# Substitutions in an antibody Fv against a phosphopantetheine attachment domain

The target was a phosphopantetheine attachment site sequence from Bacillaceae, possibly one domain of a larger protein. The binding site covered its C-terminal helix, the start of its N-terminal helix and neighbouring loops. All structures and outcomes here came from a structural model and remain plausible predictions, untested by experiment.

Target sequence: MESTKHKILSLLSSEHSGVFPIEQIQEHLTLFEIGFDSVRYMEFIVLVEEMLNIEYPDNLLDIDSSMTVREIISTVLTVDV

Starting Fv: VH: QVQLKESGPGLVAPSQSLSITCTVSGFSLTDYEINWVRQPPEKGLEWLGMIDDDGIKDYNSALKSRLSITKDNSKSQVFLKMNSLQTDDTARYYCAMAPDGAGLLYWGQGTLVTVSA VL: NIMMTQSPSSLAVSAGEKVTMSCKSSQSLLNLDYNREFLAWYQQKPGQSPKLLIYWASTRFSGVPDRFTGSGSGTDFTLTINSVQTEDLAVYYCHQLQPPSTFGGGTKLEIK

Numbering is sequential along each chain. H: and L: mark the antibody's heavy and light chains, and unprefixed residues belong to the target.

Initially, the heavy chain reached Thr4, Lys5 and the stretch from Ser74 to Val81, while CDR-L1 met the charged pair Arg70 and Glu71. Each design was made from, and compared with, the best so far, called the incumbent.

## Design 1: H:Asp31Ser/H:Asp100Pro/H:Ala102Leu

Together, H:Asp31Ser/H:Asp100Pro/H:Ala102Leu were predicted to boost binding, and this design became the incumbent. In CDR-H3, H:Leu102 packed against Ser74 and Thr78, where alanine had only grazed Thr78. H:Pro100 kept the backbone hydrogen bond to Ser74 and may have stiffened the loop.

In CDR-H1, serine gave up the aspartate's hydrogen bonds and packing with Thr4. L:Tyr55 also lost contact with Thr78, and L:Trp56 with Thr75. Better CDR-H3 packing may have outweighed these losses, but no substitution could be credited individually.

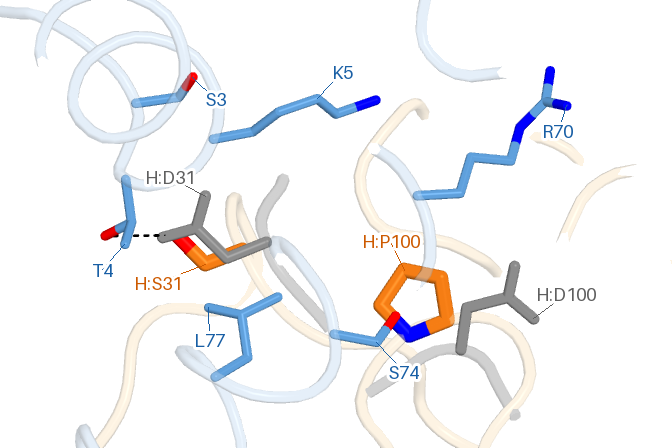
H:Asp31Ser/H:Asp100Pro near Thr4, Ser74 and Leu77, with old side chains gray, new ones orange and target residues blue. Each close-up shows one of several predicted models, with close polar atoms joined by dashes; the discussion ignores those that don't recur across predictions.

## Design 2: H:Pro100His/H:Leu105Ile/L:Trp56Phe

The combination H:Pro100His/H:Leu105Ile/L:Trp56Phe was predicted to diminish binding sharply. In the incumbent, the H:Pro100 backbone bonded to Ser74, H:Leu105 rested on Thr78, and L:Trp56 of CDR-L2 covered Glu71 and Ser74. The variant could not be placed reliably, so a looser loop, altered branching and a smaller ring all remained possible causes.

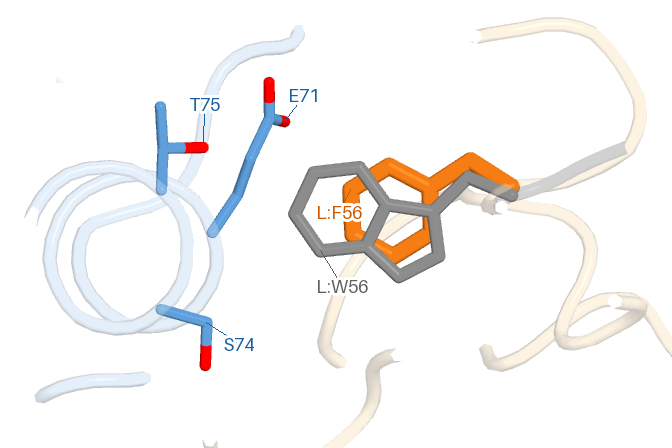
L:Trp56Phe beside Glu71, Ser74 and Thr75, with the variant laid onto the incumbent's pose.

## Design 3: L:Trp56Ile

On its own, L:Trp56Ile was predicted to diminish binding greatly, and no dependable binding orientation emerged. Tryptophan had spanned Glu71 and Ser74, about a helical turn apart. A compact, branched side chain probably could not replace that broad, flat surface, despite being hydrophobic.

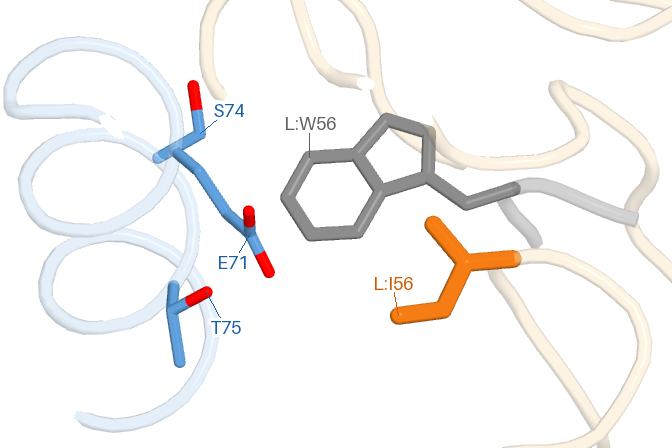
L:Trp56Ile with Glu71, Ser74 and Thr75.

## Design 4: L:Phe38Leu

L:Phe38Leu, in CDR-L1, was predicted to boost binding and was carried forward. Neither side chain made steady contact with the target, although across the interface H:Ser31 gained a hydrogen bond to the Thr4 backbone. The loops may have settled differently, but local contacts did not explain the gain.

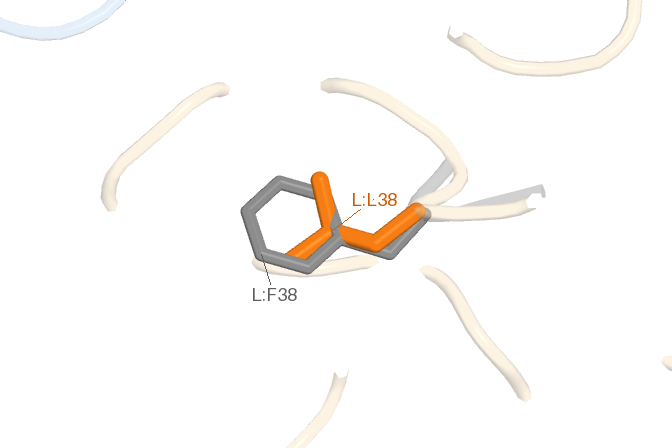
L:Phe38Leu, with no target residue close enough to be drawn.

## Design 5: H:Ser31Gly/H:Pro100Asn/H:Leu102Phe

Predicted binding diminished steeply with H:Ser31Gly/H:Pro100Asn/H:Leu102Phe. The original residues had engaged Thr4, Ser74 and Thr78, whereas the new complex was too uncertain to interpret. Adding glycine and removing proline could have loosened two loops, and phenylalanine may have crowded the helix.

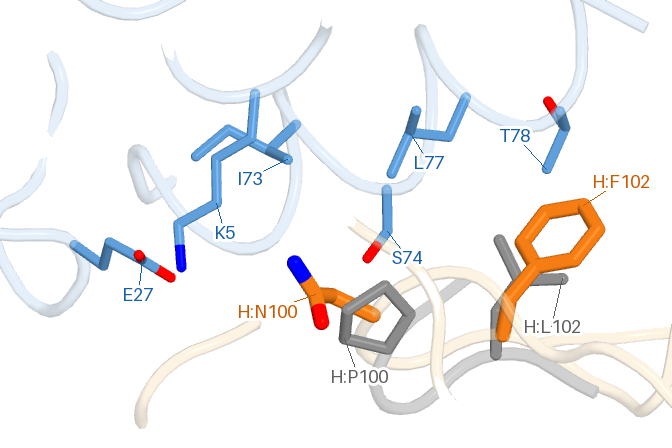
H:Pro100Asn/H:Leu102Phe overlaid on the incumbent's pose near Ser74, Leu77 and Thr78.

## Design 6: H:Asp54Ala/L:Asp33Gly

The pair H:Asp54Ala/L:Asp33Gly was predicted to diminish binding. Salt bridges disappeared between H:Asp54 of CDR-H2 and Lys5, and between L:Asp33 and Arg70. Glycine kept the backbone hydrogen bond to Thr68 but no longer packed against Arg70. New contact between H:Met97 and Val81 apparently did not repay the lost charge pairing.

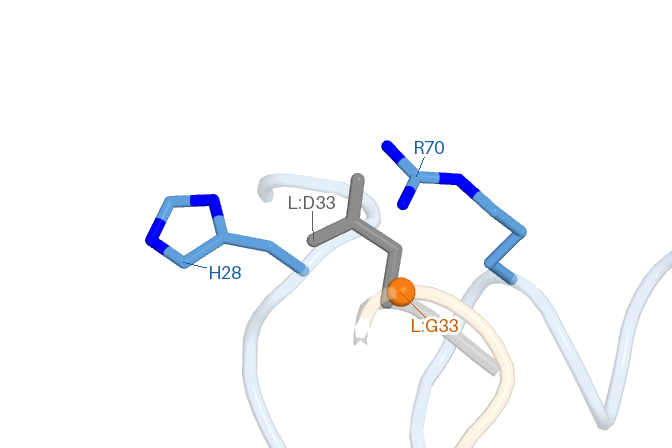
L:Asp33Gly next to His28 and Arg70.

## Design 7: H:Pro100Thr

H:Pro100Thr diminished predicted binding. The backbone hydrogen bond to Ser74 survived, so the contacts offered no explanation. Proline restricts backbone rotation, and its value here may have lain in holding CDR-H3 in a suitable shape.

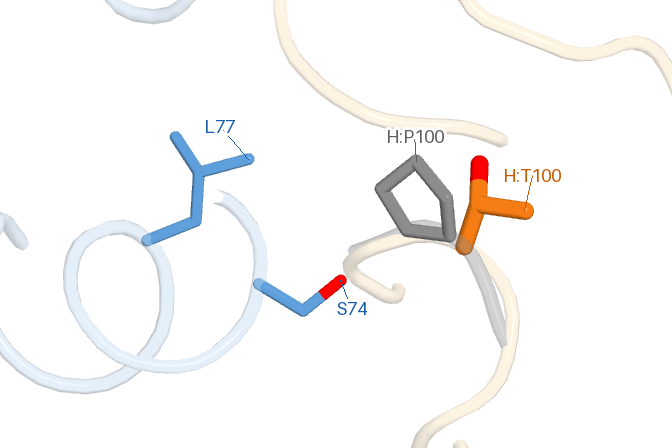
H:Pro100Thr beside Ser74 and Leu77.

## Design 8: L:Asp33Trp

Introducing L:Asp33Trp was predicted to diminish binding. Tryptophan lay against His28 and Arg70 and preserved the backbone bond to Thr68, but could not form the salt bridge. This suggested that an opposite charge suited Arg70 better than added aromatic surface.

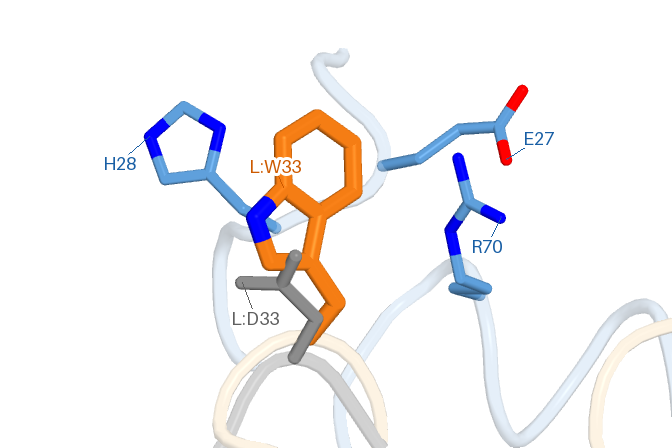
L:Asp33Trp with Glu27, His28 and Arg70.

## Design 9: H:Asp53Tyr/H:Leu102His/L:Arg36Tyr

With H:Asp53Tyr/H:Leu102His/L:Arg36Tyr, computed binding diminished greatly. H:Asp53 had formed a salt bridge with Lys5, as had L:Arg36 with Glu71, and neutral tyrosines could reproduce neither. Histidine also put a polar ring where leucine had met Ser74 and Thr78. Any of these could have mattered, and there was no trustworthy geometry to distinguish them.

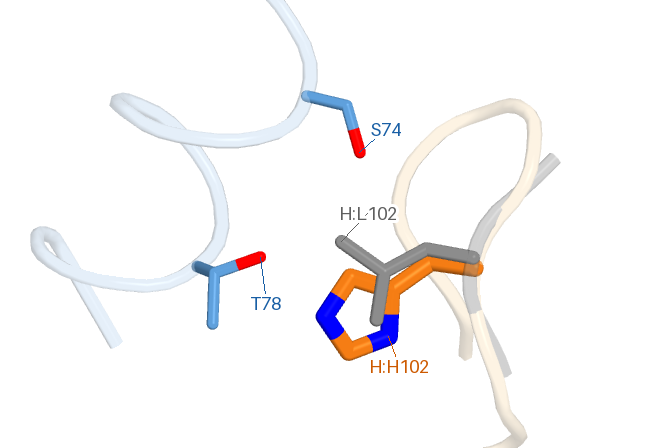
H:Leu102His near Ser74 and Thr78.

## Design 10: H:Tyr32Lys/H:Leu105Ile/L:Tyr34Asn

H:Tyr32Lys/H:Leu105Ile/L:Tyr34Asn was predicted to diminish binding severely, leaving the Fv's placement unresolved. H:Tyr32 had hydrogen-bonded to the Leu77 backbone while nestling against Leu77 and Val81, a nonpolar patch probably ill suited to lysine. The contacts of L:Tyr34 with Arg70 and H:Leu105 with Thr78 were also at stake, so the cause was not isolated.

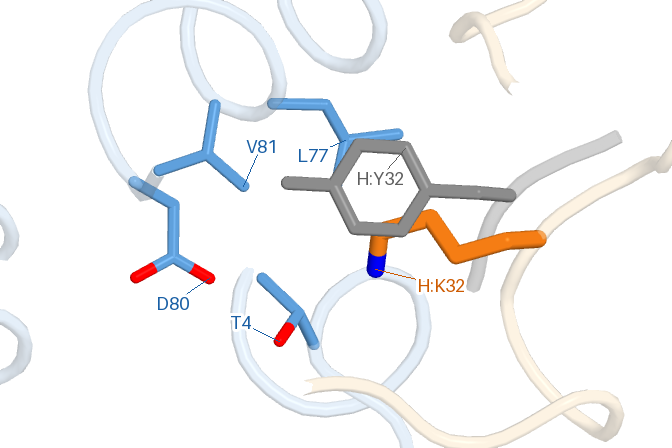
H:Tyr32Lys superimposed on the incumbent's pose, with Thr4, Leu77, Asp80 and Val81.

## Design 11: H:Leu105Val

The CDR-H3 substitution H:Leu105Val was predicted to diminish binding. Leucine had reached Thr78, whereas valine, one carbon shorter, made no lasting target contact. H:Met97 gained packing against Val81, but the lost reach seemed to matter more.

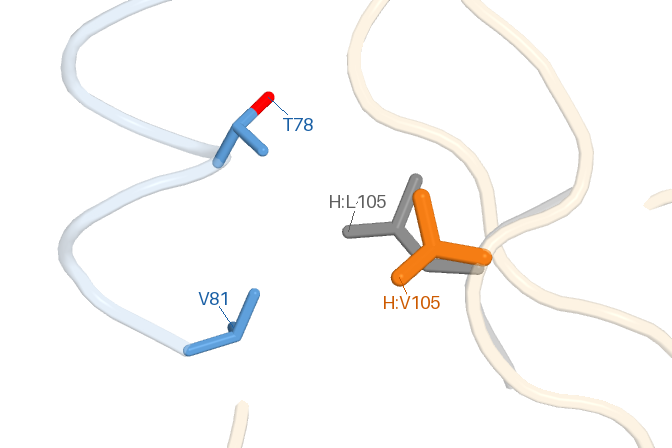
H:Leu105Val with Thr78 and Val81.

## Design 12: H:Met97Val/L:Tyr34Glu

Modelled binding was much diminished by H:Met97Val/L:Tyr34Glu. H:Met97 had only brushed Val81, while L:Tyr34 had lain against Arg70. Glutamate might have paired with that arginine, but it removed the ring and risked repulsion from Glu71. With no reliable structure and two simultaneous substitutions, this reading remained tentative.

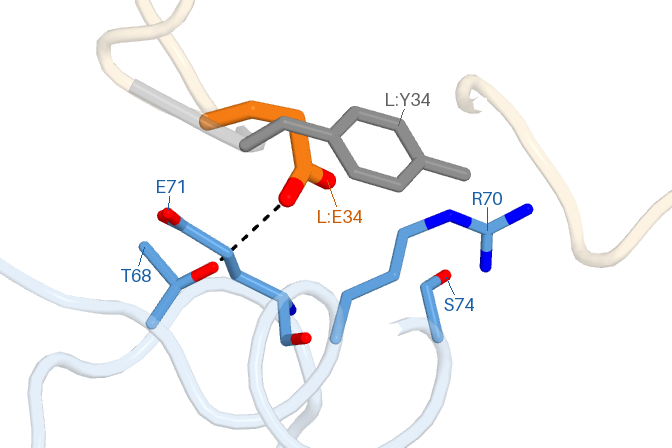
L:Tyr34Glu near Thr68, Arg70, Glu71 and Ser74.

## Design 13: L:Arg36Lys/L:Ser101Thr

The pair L:Arg36Lys/L:Ser101Thr was predicted to boost binding and gave the new incumbent. Lysine preserved arginine's packing and salt bridge with Glu71, while position L:101 in CDR-L3 had no steady target contact before or after.

Elsewhere, H:Ser31 added a hydrogen bond to the Thr4 side chain, L:Asp33 gained contact with His28, and L:Asn35 traded a hydrogen bond to the Ser66 side chain for packing. A small reseating of the interface, arising from either substitution, could explain the gain.

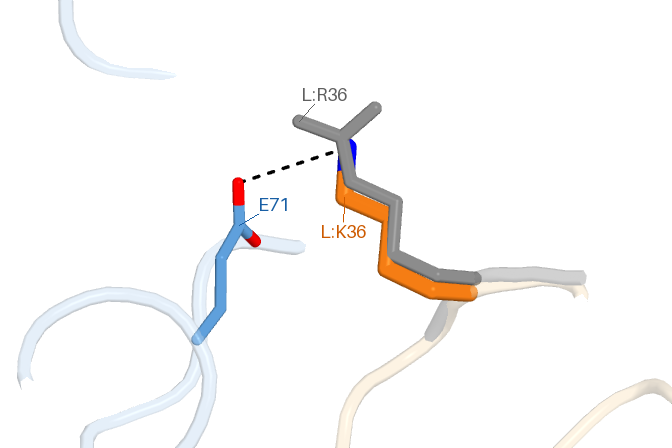
L:Arg36Lys beside Glu71.

## Design 14: H:Ser31Tyr/L:Asp33Tyr

H:Ser31Tyr/L:Asp33Tyr was predicted to diminish binding drastically, and no convincing complex resulted. Serine had hydrogen-bonded to both the backbone and side chain of Thr4, a close arrangement that tyrosine probably could not match. At L:33, tyrosine removed the charge facing Arg70, as glycine and tryptophan had done.

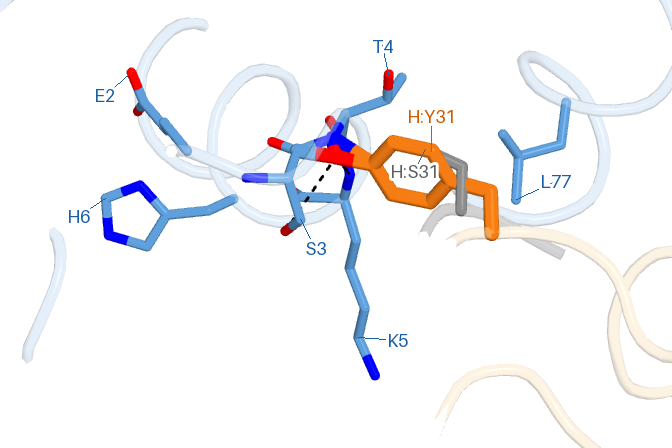
H:Ser31Tyr with Ser3, Thr4, Lys5 and Leu77.

## Design 15: L:Trp56Ser

Predicted binding diminished sharply with L:Trp56Ser, and the new contacts could not be assigned. Serine offered little surface to replace the indole over Glu71 and Ser74. Since hydrophobic isoleucine had also fared badly, tryptophan's size and shape were probably what counted.

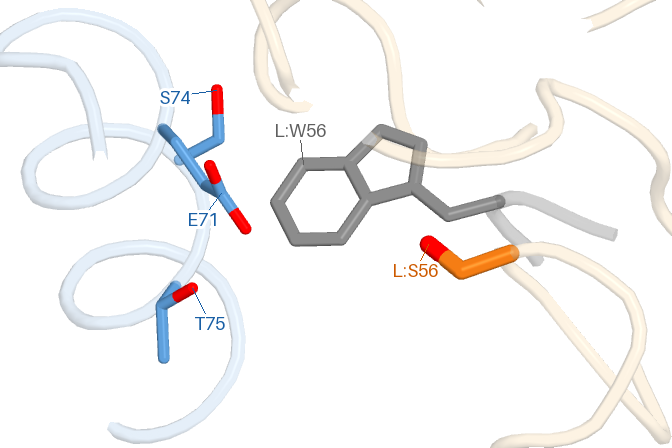
L:Trp56Ser near Glu71, Ser74 and Thr75.

## Design 16: H:Asp58Asn/H:Leu102Gly/L:Leu38Phe

H:Asp58Asn/H:Leu102Gly/L:Leu38Phe left predicted binding essentially unchanged, and the incumbent stayed. Positions H:58 and L:38 had no steady target contacts in either form. Glycine merely skimmed Ser74, where leucine had packed against Ser74 and Thr78.

L:Tyr55 regained Thr78, L:Tyr34 met Glu71 and H:Met97 met Val81. Conversely, H:Ser31 lost its bond to the Thr4 backbone, H:Pro99 its packing with Ser74, and L:Asp33 its contact with His28. These shifts may have cancelled out, suggesting that H:Leu102 was replaceable in this setting.

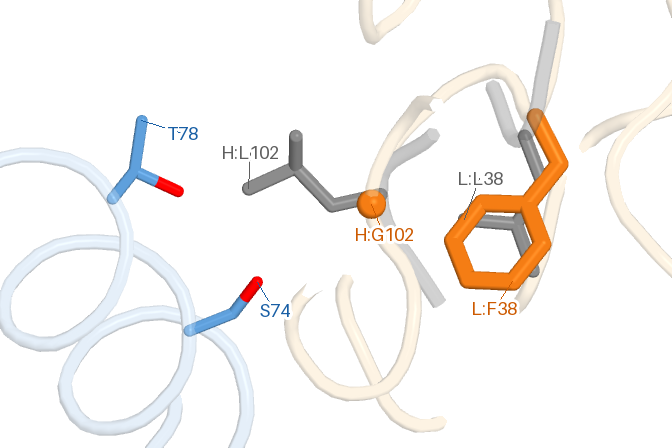
H:Leu102Gly/L:Leu38Phe with Ser74 and Thr78.

## The resulting Fv

Design 13 was the best overall, carrying H:Asp31Ser/H:Asp100Pro/H:Ala102Leu and L:Arg36Lys/L:Phe38Leu/L:Ser101Thr. Together these were predicted to boost binding greatly over the start, although confidence in the modelled interface was only moderate.

Final Fv: VH: QVQLKESGPGLVAPSQSLSITCTVSGFSLTSYEINWVRQPPEKGLEWLGMIDDDGIKDYNSALKSRLSITKDNSKSQVFLKMNSLQTDDTARYYCAMAPPGLGLLYWGQGTLVTVSA VL: NIMMTQSPSSLAVSAGEKVTMSCKSSQSLLNLDYNKELLAWYQQKPGQSPKLLIYWASTRFSGVPDRFTGSGSGTDFTLTINSVQTEDLAVYYCHQLQPPTTFGGGTKLEIK

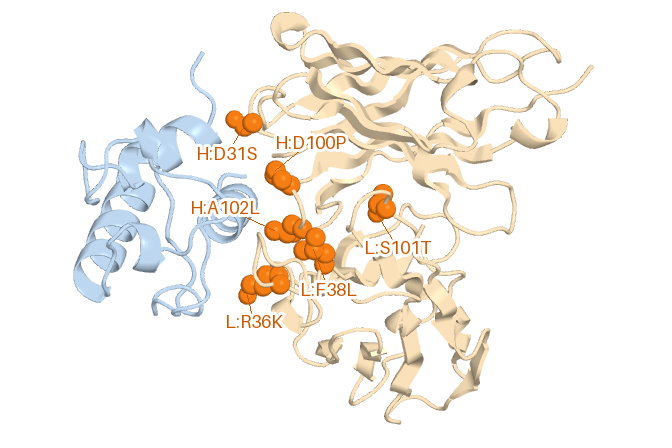
The whole final complex, with the target pale blue, the binder pale orange and side chains that differ from the start as orange spheres.

## What this target wants from a binder

The predictions favored broad coverage of the C-terminal helix and tail. The clearest preferences were tryptophan at L:56 over Glu71 and Ser74, leucine's reach from H:105 to Thr78, and proline at H:100, whose backbone bonded to Ser74. H:Tyr32, H:Pro99, H:Leu102, H:Tyr106 and H:Val2 extended the packing from Ser74 to Val81, though none was tested alone.

At the charged end, they favored an acid at L:33 for Arg70, with L:Tyr34 alongside, and a base at L:36 for Glu71. A small hydrogen-bonding residue at H:31 appeared to suit Thr4, and leucine was preferred to phenylalanine at L:38 despite lacking steady target contact. The CDR-H2 aspartates were retained, but their salt bridges to Lys5 did not appear in the final interface.

The predictions argued against shrinking L:Trp56 or H:Leu105, replacing H:Pro100, or trading the L:Asp33 charge for bulk. More tentatively, from combined substitutions, they disfavored aromatic rings at H:31 and H:102 and the loss of the tyrosines at H:32 and L:34.